Minibinder mutations against a Streptomyces NUDIX hydrolase

Target, a NUDIX hydrolase from Streptomyces: MQPRPIRRQEAVEVYRNAYGSLYDDAVVSPGGKPGRYLRWKWSNPGVVIVPRWADTVALVPSFRYPIGDLSWEFPRGGWEPDESVEQAAARELKEETGLTATATRRLGVLYADTGLIESPIEVVEAQVENPASGERSPEAMESVAEPAWFGSAELCAAFADQRVRCAITIAAAALARPR

Starting binder: QRPRTIEADRRQIGYDPATNIRTVEYRIIFRDEFGRPERIKIYVYKYQRNNGRQRLIDWTFEEYDYDYDDQ

Co-folded model of the target and the binder:
Amino acid sequence: MQPRPIRRQEAVEVYRNAYGSLYDDAVVSPGGKPGRYLRWKWSNPGVVIVPRWADTVALVPSFRYPIGDLSWEFPRGGWEPDESVEQAAARELKEETGLTATATRRLGVLYADTGLIESPIEVVEAQVENPASGERSPEAMESVAEPAWFGSAELCAAFADQRVRCAITIAAAALARPR
Amino acid sequence: QRPRTIEADRRQIGYDPATNIRTVEYRIIFRDEFGRPERIKIYVYKYQRNNGRQRLIDWTFEEYDYDYDDQ
């Protein structure tokens, strides 16, 4: 049997800041029971960048305030007005890592949490011809340090032993596998 | 009483010029409402730079939990 939809009766924004809006929607279950459903919407679409040099990819160590911990992740951020996804990817890569993309390729789209977050994240692979990072300029709330390069075996081991636990990073790595 | 806090510090703790390997410690301290450490996470990373590329060649993790009786 196919799953039946939950229907929206009213969109109810309950909080907003510079980064997005939180909704607590009035909904009706497939069987007609009224309820509430929490939904977050980012102000701008997101992009995650897989920086590639030869057979390696670069991750950055980030302090992630919500979990109170260090997290090794692919760089990511939002679009600015009038940017294409490719322009946003190249800019975010340069800002966070100091790496310059010489080519980009859109790999697909992710959802970080389909039970809460309606906003998608574009996945962009960025070819890097100079793996030495240059000057970095992260924003004030981007607590990141210098990038490091990982081969396929190293990255798989990091997933398996829980040293990399960012779901967006793991999913992006799956999309970026060589054919 | 003060709010629970998280503080983090990152510092280089070693360098071997023969191999160009540097060792970096990242320490995260969670403090209770009395300012006492209740959890400490310590990451130690070894980086090697060859031909302009930095690789992460070793990493370890330790975690310490503290329980304060009568407080």

All structures and binding outcomes here are computed predictions, not measurements.

1. The first design carries Q54N+W59M. In the starting binder, Q54 on strand 4 hydrogen-bonds to the backbone of target P147 and W149, while binder W59 rests against target W72, A158 and R163. Once these mutations are made, the predicted interaction is undermined. No reliable bound structure emerges, so the two effects cannot be separated. The starting binder remains the current lead.

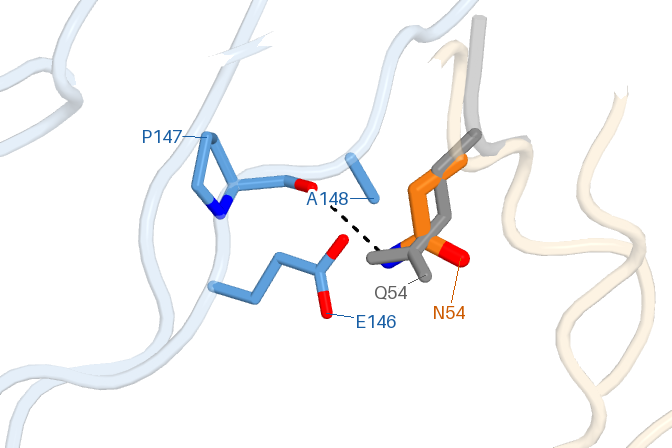
Q54N near target E146, P147 and A148, with the old side chain in gray, the new one in orange and target residues in blue. Dashes in these pictures mark polar contacts in a single prediction; the text counts only contacts that most of the models share.

2. Y47F+W59H changes two binder aromatics that touch target W72, with Y47 on strand 3 also meeting target A148. The prediction classifies this mutant as affinity-reducing. F47 keeps both contacts and binder Q54 gains one with target A148, but H59 touches only target R163. The smaller, more polar histidine probably cannot cover the surface that tryptophan does.

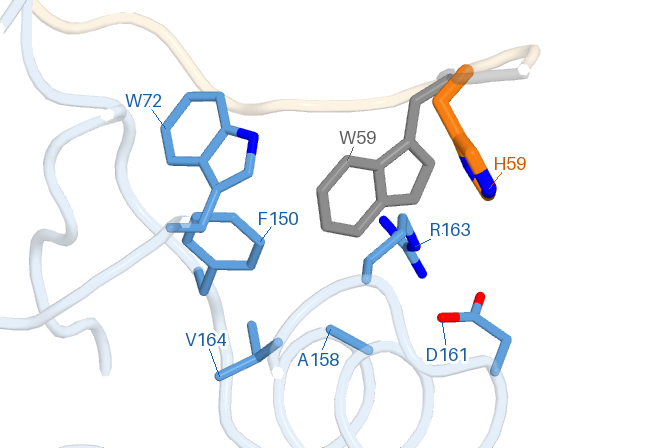
W59H among target W72, F150, A158 and R163.

3. I6T+I28R replaces isoleucines on binder strands 1 and 2. Both lie against target F63, and I28 also touches target D69. The binder with these mutations is expected to bind far less avidly than the current lead. Its placement on the target is uncertain, but losing nonpolar cover for the phenylalanine ring is a plausible cause.

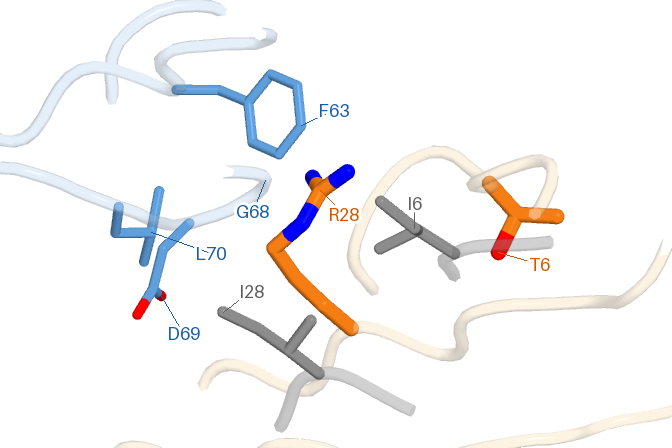
I6T+I28R beside target F63, G68, D69 and L70.

4. Y47F alone removes the hydroxyl from the binder ring touching target W72 and A148. Were the binder to take on this mutation, the predicted result would be essentially no change in binding. Both contacts persist, so the hydroxyl looks dispensable, and W59H likely caused the loss in design 2. Y47F is not carried forward.

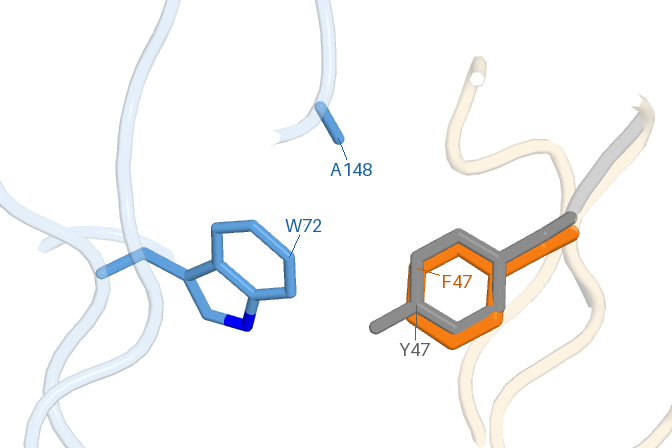
Y47F against target W72 and A148.

5. Y26R replaces a tyrosine on binder strand 2 that leans on target L70. Scoring this mutation suggests much poorer binding. The model gives no dependable view of the new contacts. A charged, flexible arginine is presumably a poor substitute for an aromatic ring beside this leucine.

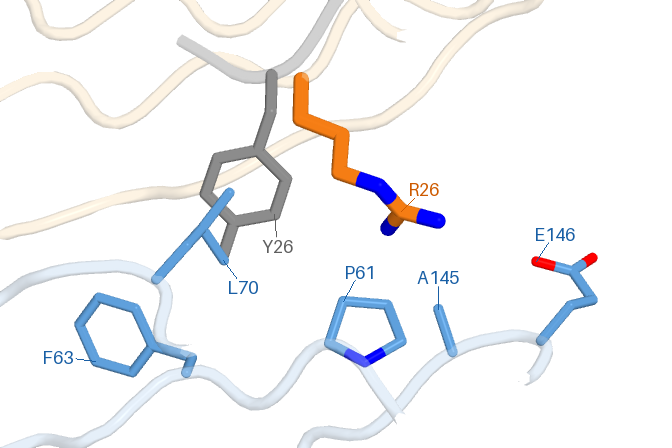
Y26R near target F63, L70 and E146.

6. Next is Y45V+R53K. Binder Y45 on strand 3 contacts target L70 and W72, hydrogen-bonding to the latter, while binder R53 on strand 4 lies against target W53, P131 and W149. As far as predicted binding goes, the pair is detrimental. V45 retains only nonpolar contact with target W72. K53 keeps the arginine's partners and adds a hydrogen bond to target T56, and binder L56 reaches target A148. The missing ring at binder position 45 seems the likelier cost, though it is not tested alone.

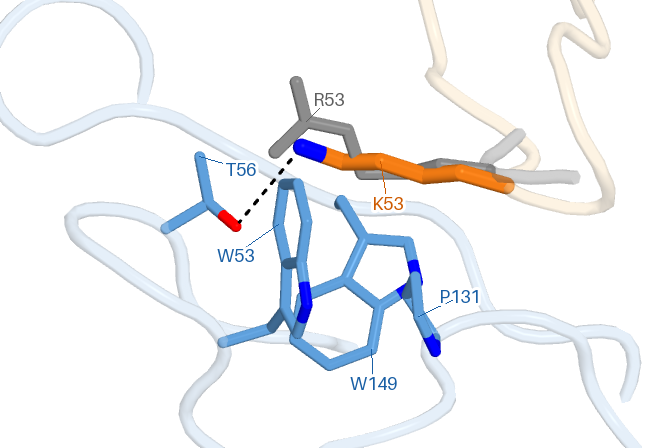
R53K among target W53, T56, P131 and W149.

7. R49K+Q54N alters binder R49 on strand 3, which has no consistent target partner, and Q54, which bonds to the backbone of target P147 and W149. Once both mutations are made, the modelled interaction is strengthened, and this design becomes the current lead. K49 forms a salt bridge with target E146 as binder R10 gives one up. N54 keeps both hydrogen bonds, perhaps with less flexibility to lose on binding. Either mutation could account for the gain.

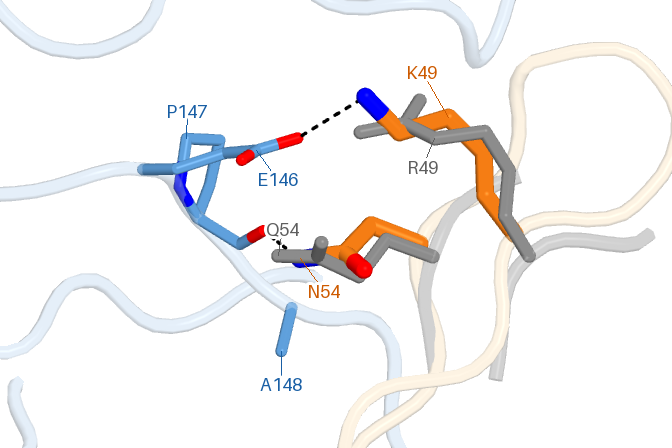
R49K+Q54N beside target E146, P147 and A148.

8. Y43Q+W59A removes two aromatic side chains. Binder Y43 on strand 3 hydrogen-bonds to target D69 and touches target L70, while the current lead's W59 spans target W72, F150, A158 and R163. By prediction, this binder should bind far less avidly than the current lead. No trustworthy complex is obtained, although losing so much nonpolar surface at once could explain the drop.

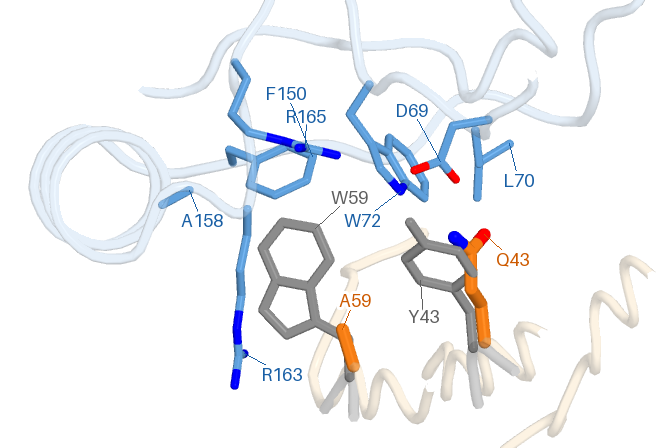
Y43Q+W59A, laid onto the earlier design's pose, near target D69, L70, W72, F150 and R163.

9. N54D puts a carboxylate in place of the binder amide that bonds to the backbone of target P147. Were the binder to take on N54D, the result would be a large loss of predicted binding. The main-chain bond to target W149 survives, but the P147 bond disappears, and target E146 switches from binder K49 back to R10. Aspartate cannot donate a hydrogen bond to a backbone carbonyl, and target E146 probably repels it. A new bond from binder R53 to target T56 evidently does not compensate.

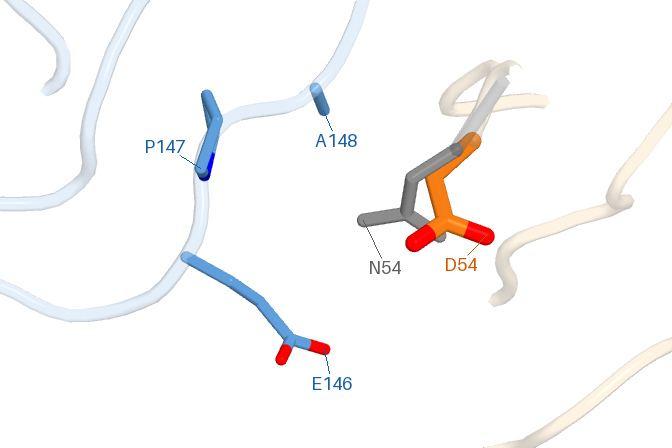
N54D beside target E146, P147 and A148.

10. R55V replaces the arginine on binder strand 4 that forms a salt bridge with E154 on a target helix. Scoring R55V suggests poorer binding than the current lead's. V55 only grazes target W149, binder W59 loses target F150 and A158, and target E146 again trades binder K49 for R10. The lost charge pair may help hold strand 4 in place.

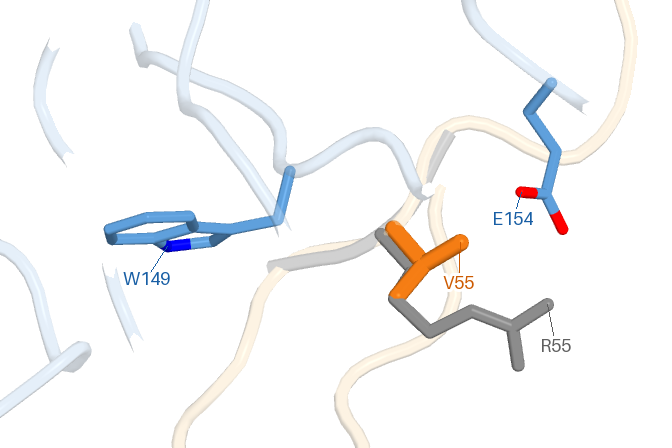
R55V near target W149 and E154.

11. Y26W+Y45D changes two binder tyrosines that touch target L70, with Y45 also engaging target W72. For computed binding, the combination is detrimental. W26 still meets target L70, but D45 leaves both its partners for a salt bridge with target R163. Neighboring contacts shift, and binder W59 loses target W72 and F150 along with its hydrogen bond to R163. An acid at binder position 45 may disrupt this aromatic cluster, though W26 could contribute.

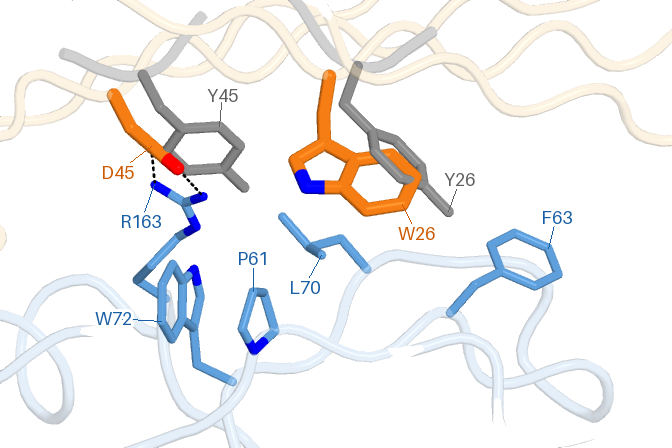
Y26W+Y45D among target F63, L70, W72 and R163.

12. F30L+K49T alters binder F30, which touches target G68 from strand 2, and binder K49, which pairs with target E146. The mutant's predicted classification is affinity-neutral, and the current lead stays. Neither new residue makes a lasting target contact, but binder R10 and Y47 now engage target E146. Both original contacts appear dispensable, the salt bridge perhaps because R10 can stand in.

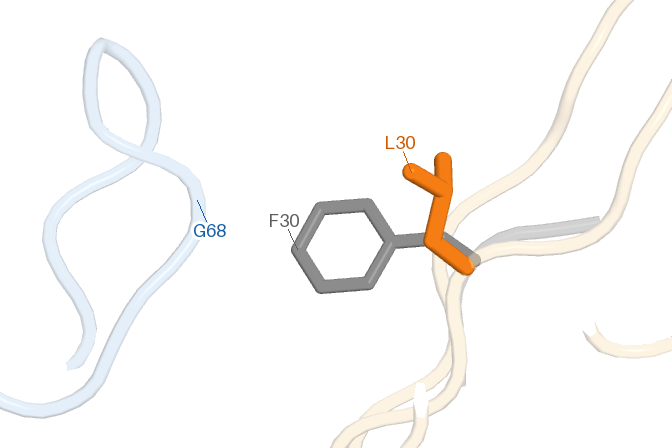
F30L next to target G68.

13. R53L replaces the binder arginine lying against target W53, P131 and W149. The binder with R53L is expected to bind more avidly than the current lead, and takes its place. L53 keeps the same partners, while binder R55 now lies against target W149 and hydrogen-bonds to its backbone. A patch of tryptophan and proline rings probably suits leucine because it covers them without burying a charge.

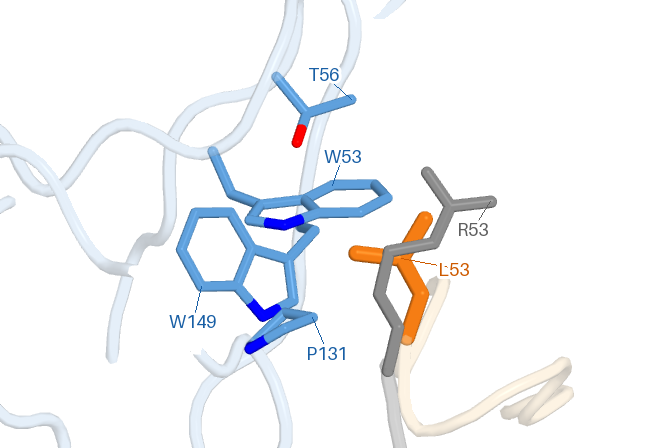
R53L among target W53, T56, P131 and W149.

14. L53G removes the binder side chain covering target W53, P131 and W149. Once it is gone, the computed interaction is undermined. G53 only brushes target P131 and W149, binder R55 loses its hold on W149, and the polar contacts around target E146 rearrange. The leucine's benefit thus seems to require nonpolar bulk, although glycine may also loosen the strand.

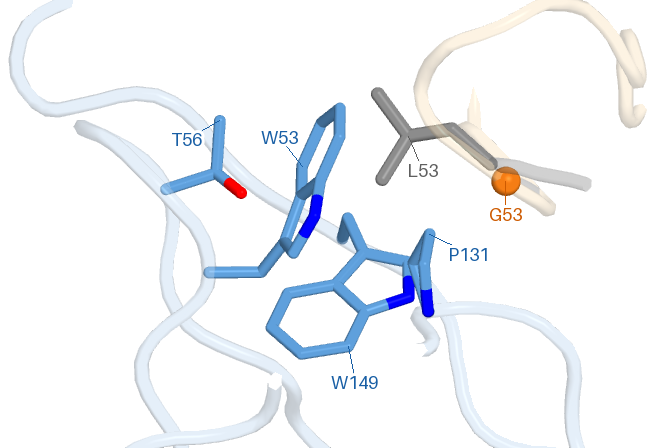
L53G near target W53, T56, P131 and W149.

15. L53F puts an aromatic ring where the binder leucine meets target W53, P131 and W149. Were the binder to adopt it, predicted binding would be about unchanged, so leucine stays. F53 touches the same residues, suggesting that either large nonpolar side chain serves. Some contacts elsewhere lapse, including binder I6 with target F63 and binder R22 with target E146, at no evident net cost.

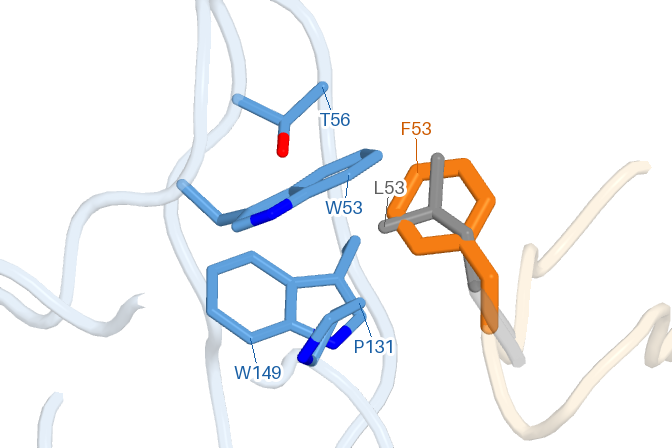
L53F among target W53, T56, P131 and W149.

16. F30R+W59E places charges where binder F30 touches target G68 and binder W59 spans target W72, F150, A158 and R163. Scoring the pair suggests far poorer binding. R30 finds no stable partner, and E59 touches only target R163. Since design 12 tolerates losing the G68 contact, removal of the tryptophan is the likelier cause, though a penalty from R30 is not excluded.

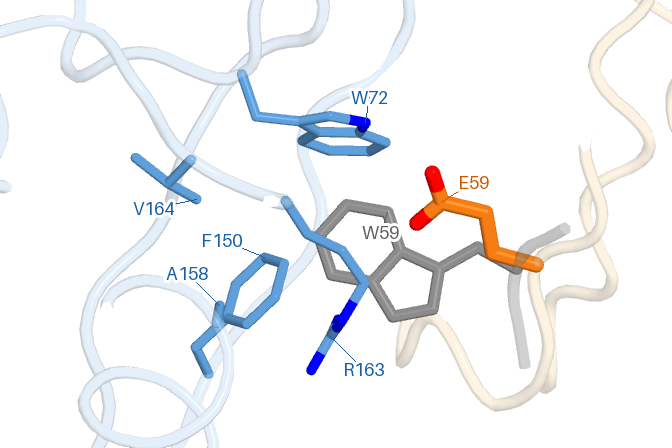
W59E among target W72, F150, A158 and R163.

17. Y45F+L56I alters two binder neighbors of target W72. Y45 hydrogen-bonds to it and touches target L70, while L56 on strand 4 also meets target F150. As far as modelled binding goes, the pair is beneficial and gives the new current lead. F45 keeps both partners without the hydrogen bond. I56 retains the leucine's contacts and adds target A148, which binder Y47 releases. A closer nonpolar fit is plausible, but neither mutation can be credited alone.

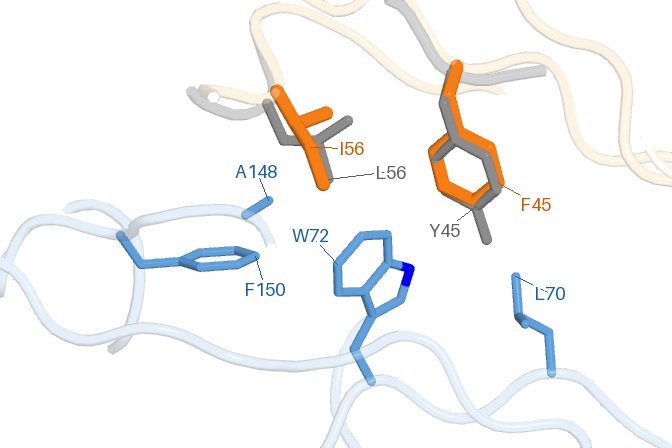
Y45F+L56I against target L70, W72, A148 and F150.

18. K49N+N54F replaces the binder lysine paired with target E146 and the asparagine bonded to target P147 and W149. This binder is predicted to bind much less avidly than the current lead. N49 has no regular target contact, and F54 keeps only the main-chain bond to target W149. Given designs 9 and 12, losing the amide at binder position 54 probably matters more than losing the lysine.

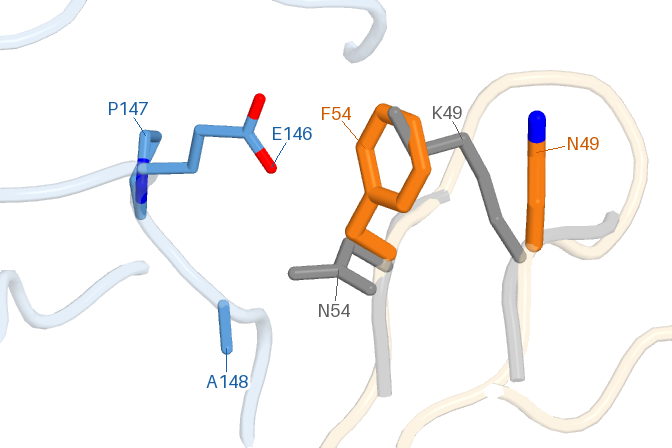
K49N+N54F beside target E146, P147 and A148.

The best overall is design 17, which carries Y45F+R49K+R53L+Q54N+L56I. Its interface is modelled with confidence, and its predicted binding is far better than the starting binder's.

Final binder: QRPRTIEADRRQIGYDPATNIRTVEYRIIFRDEFGRPERIKIYVFKYQKNNGLNRIIDWTFEEYDYDYDDQ

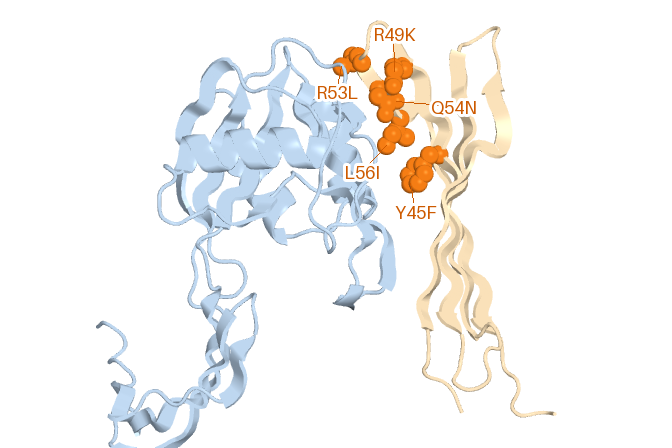
The final complex, with the target in pale blue, the binder in pale orange and side chains that differ from the start as orange spheres.

The predictions favor a nonpolar binder face over target F63, L70 and W72. That means isoleucines at binder positions 6, 28 and 56, aromatic rings at 26, 43, 45 and 47, and tryptophan at 59, although several of these preferences rest on paired mutations. The rings at 45 and 47 appear not to need a hydroxyl. Binder position 53 does best with leucine or phenylalanine against target W53, P131 and W149.

Among polar contacts, the predictions favor an amide at binder position 54 to bond with the backbone of target P147, and arginine at 55 to pair with target E154. Binder positions 30 and 49 look more forgiving. The changes to avoid are charged or much smaller side chains in the central nonpolar face, glycine at 53, an acid or aromatic ring at 54, and loss of the tryptophan at 59.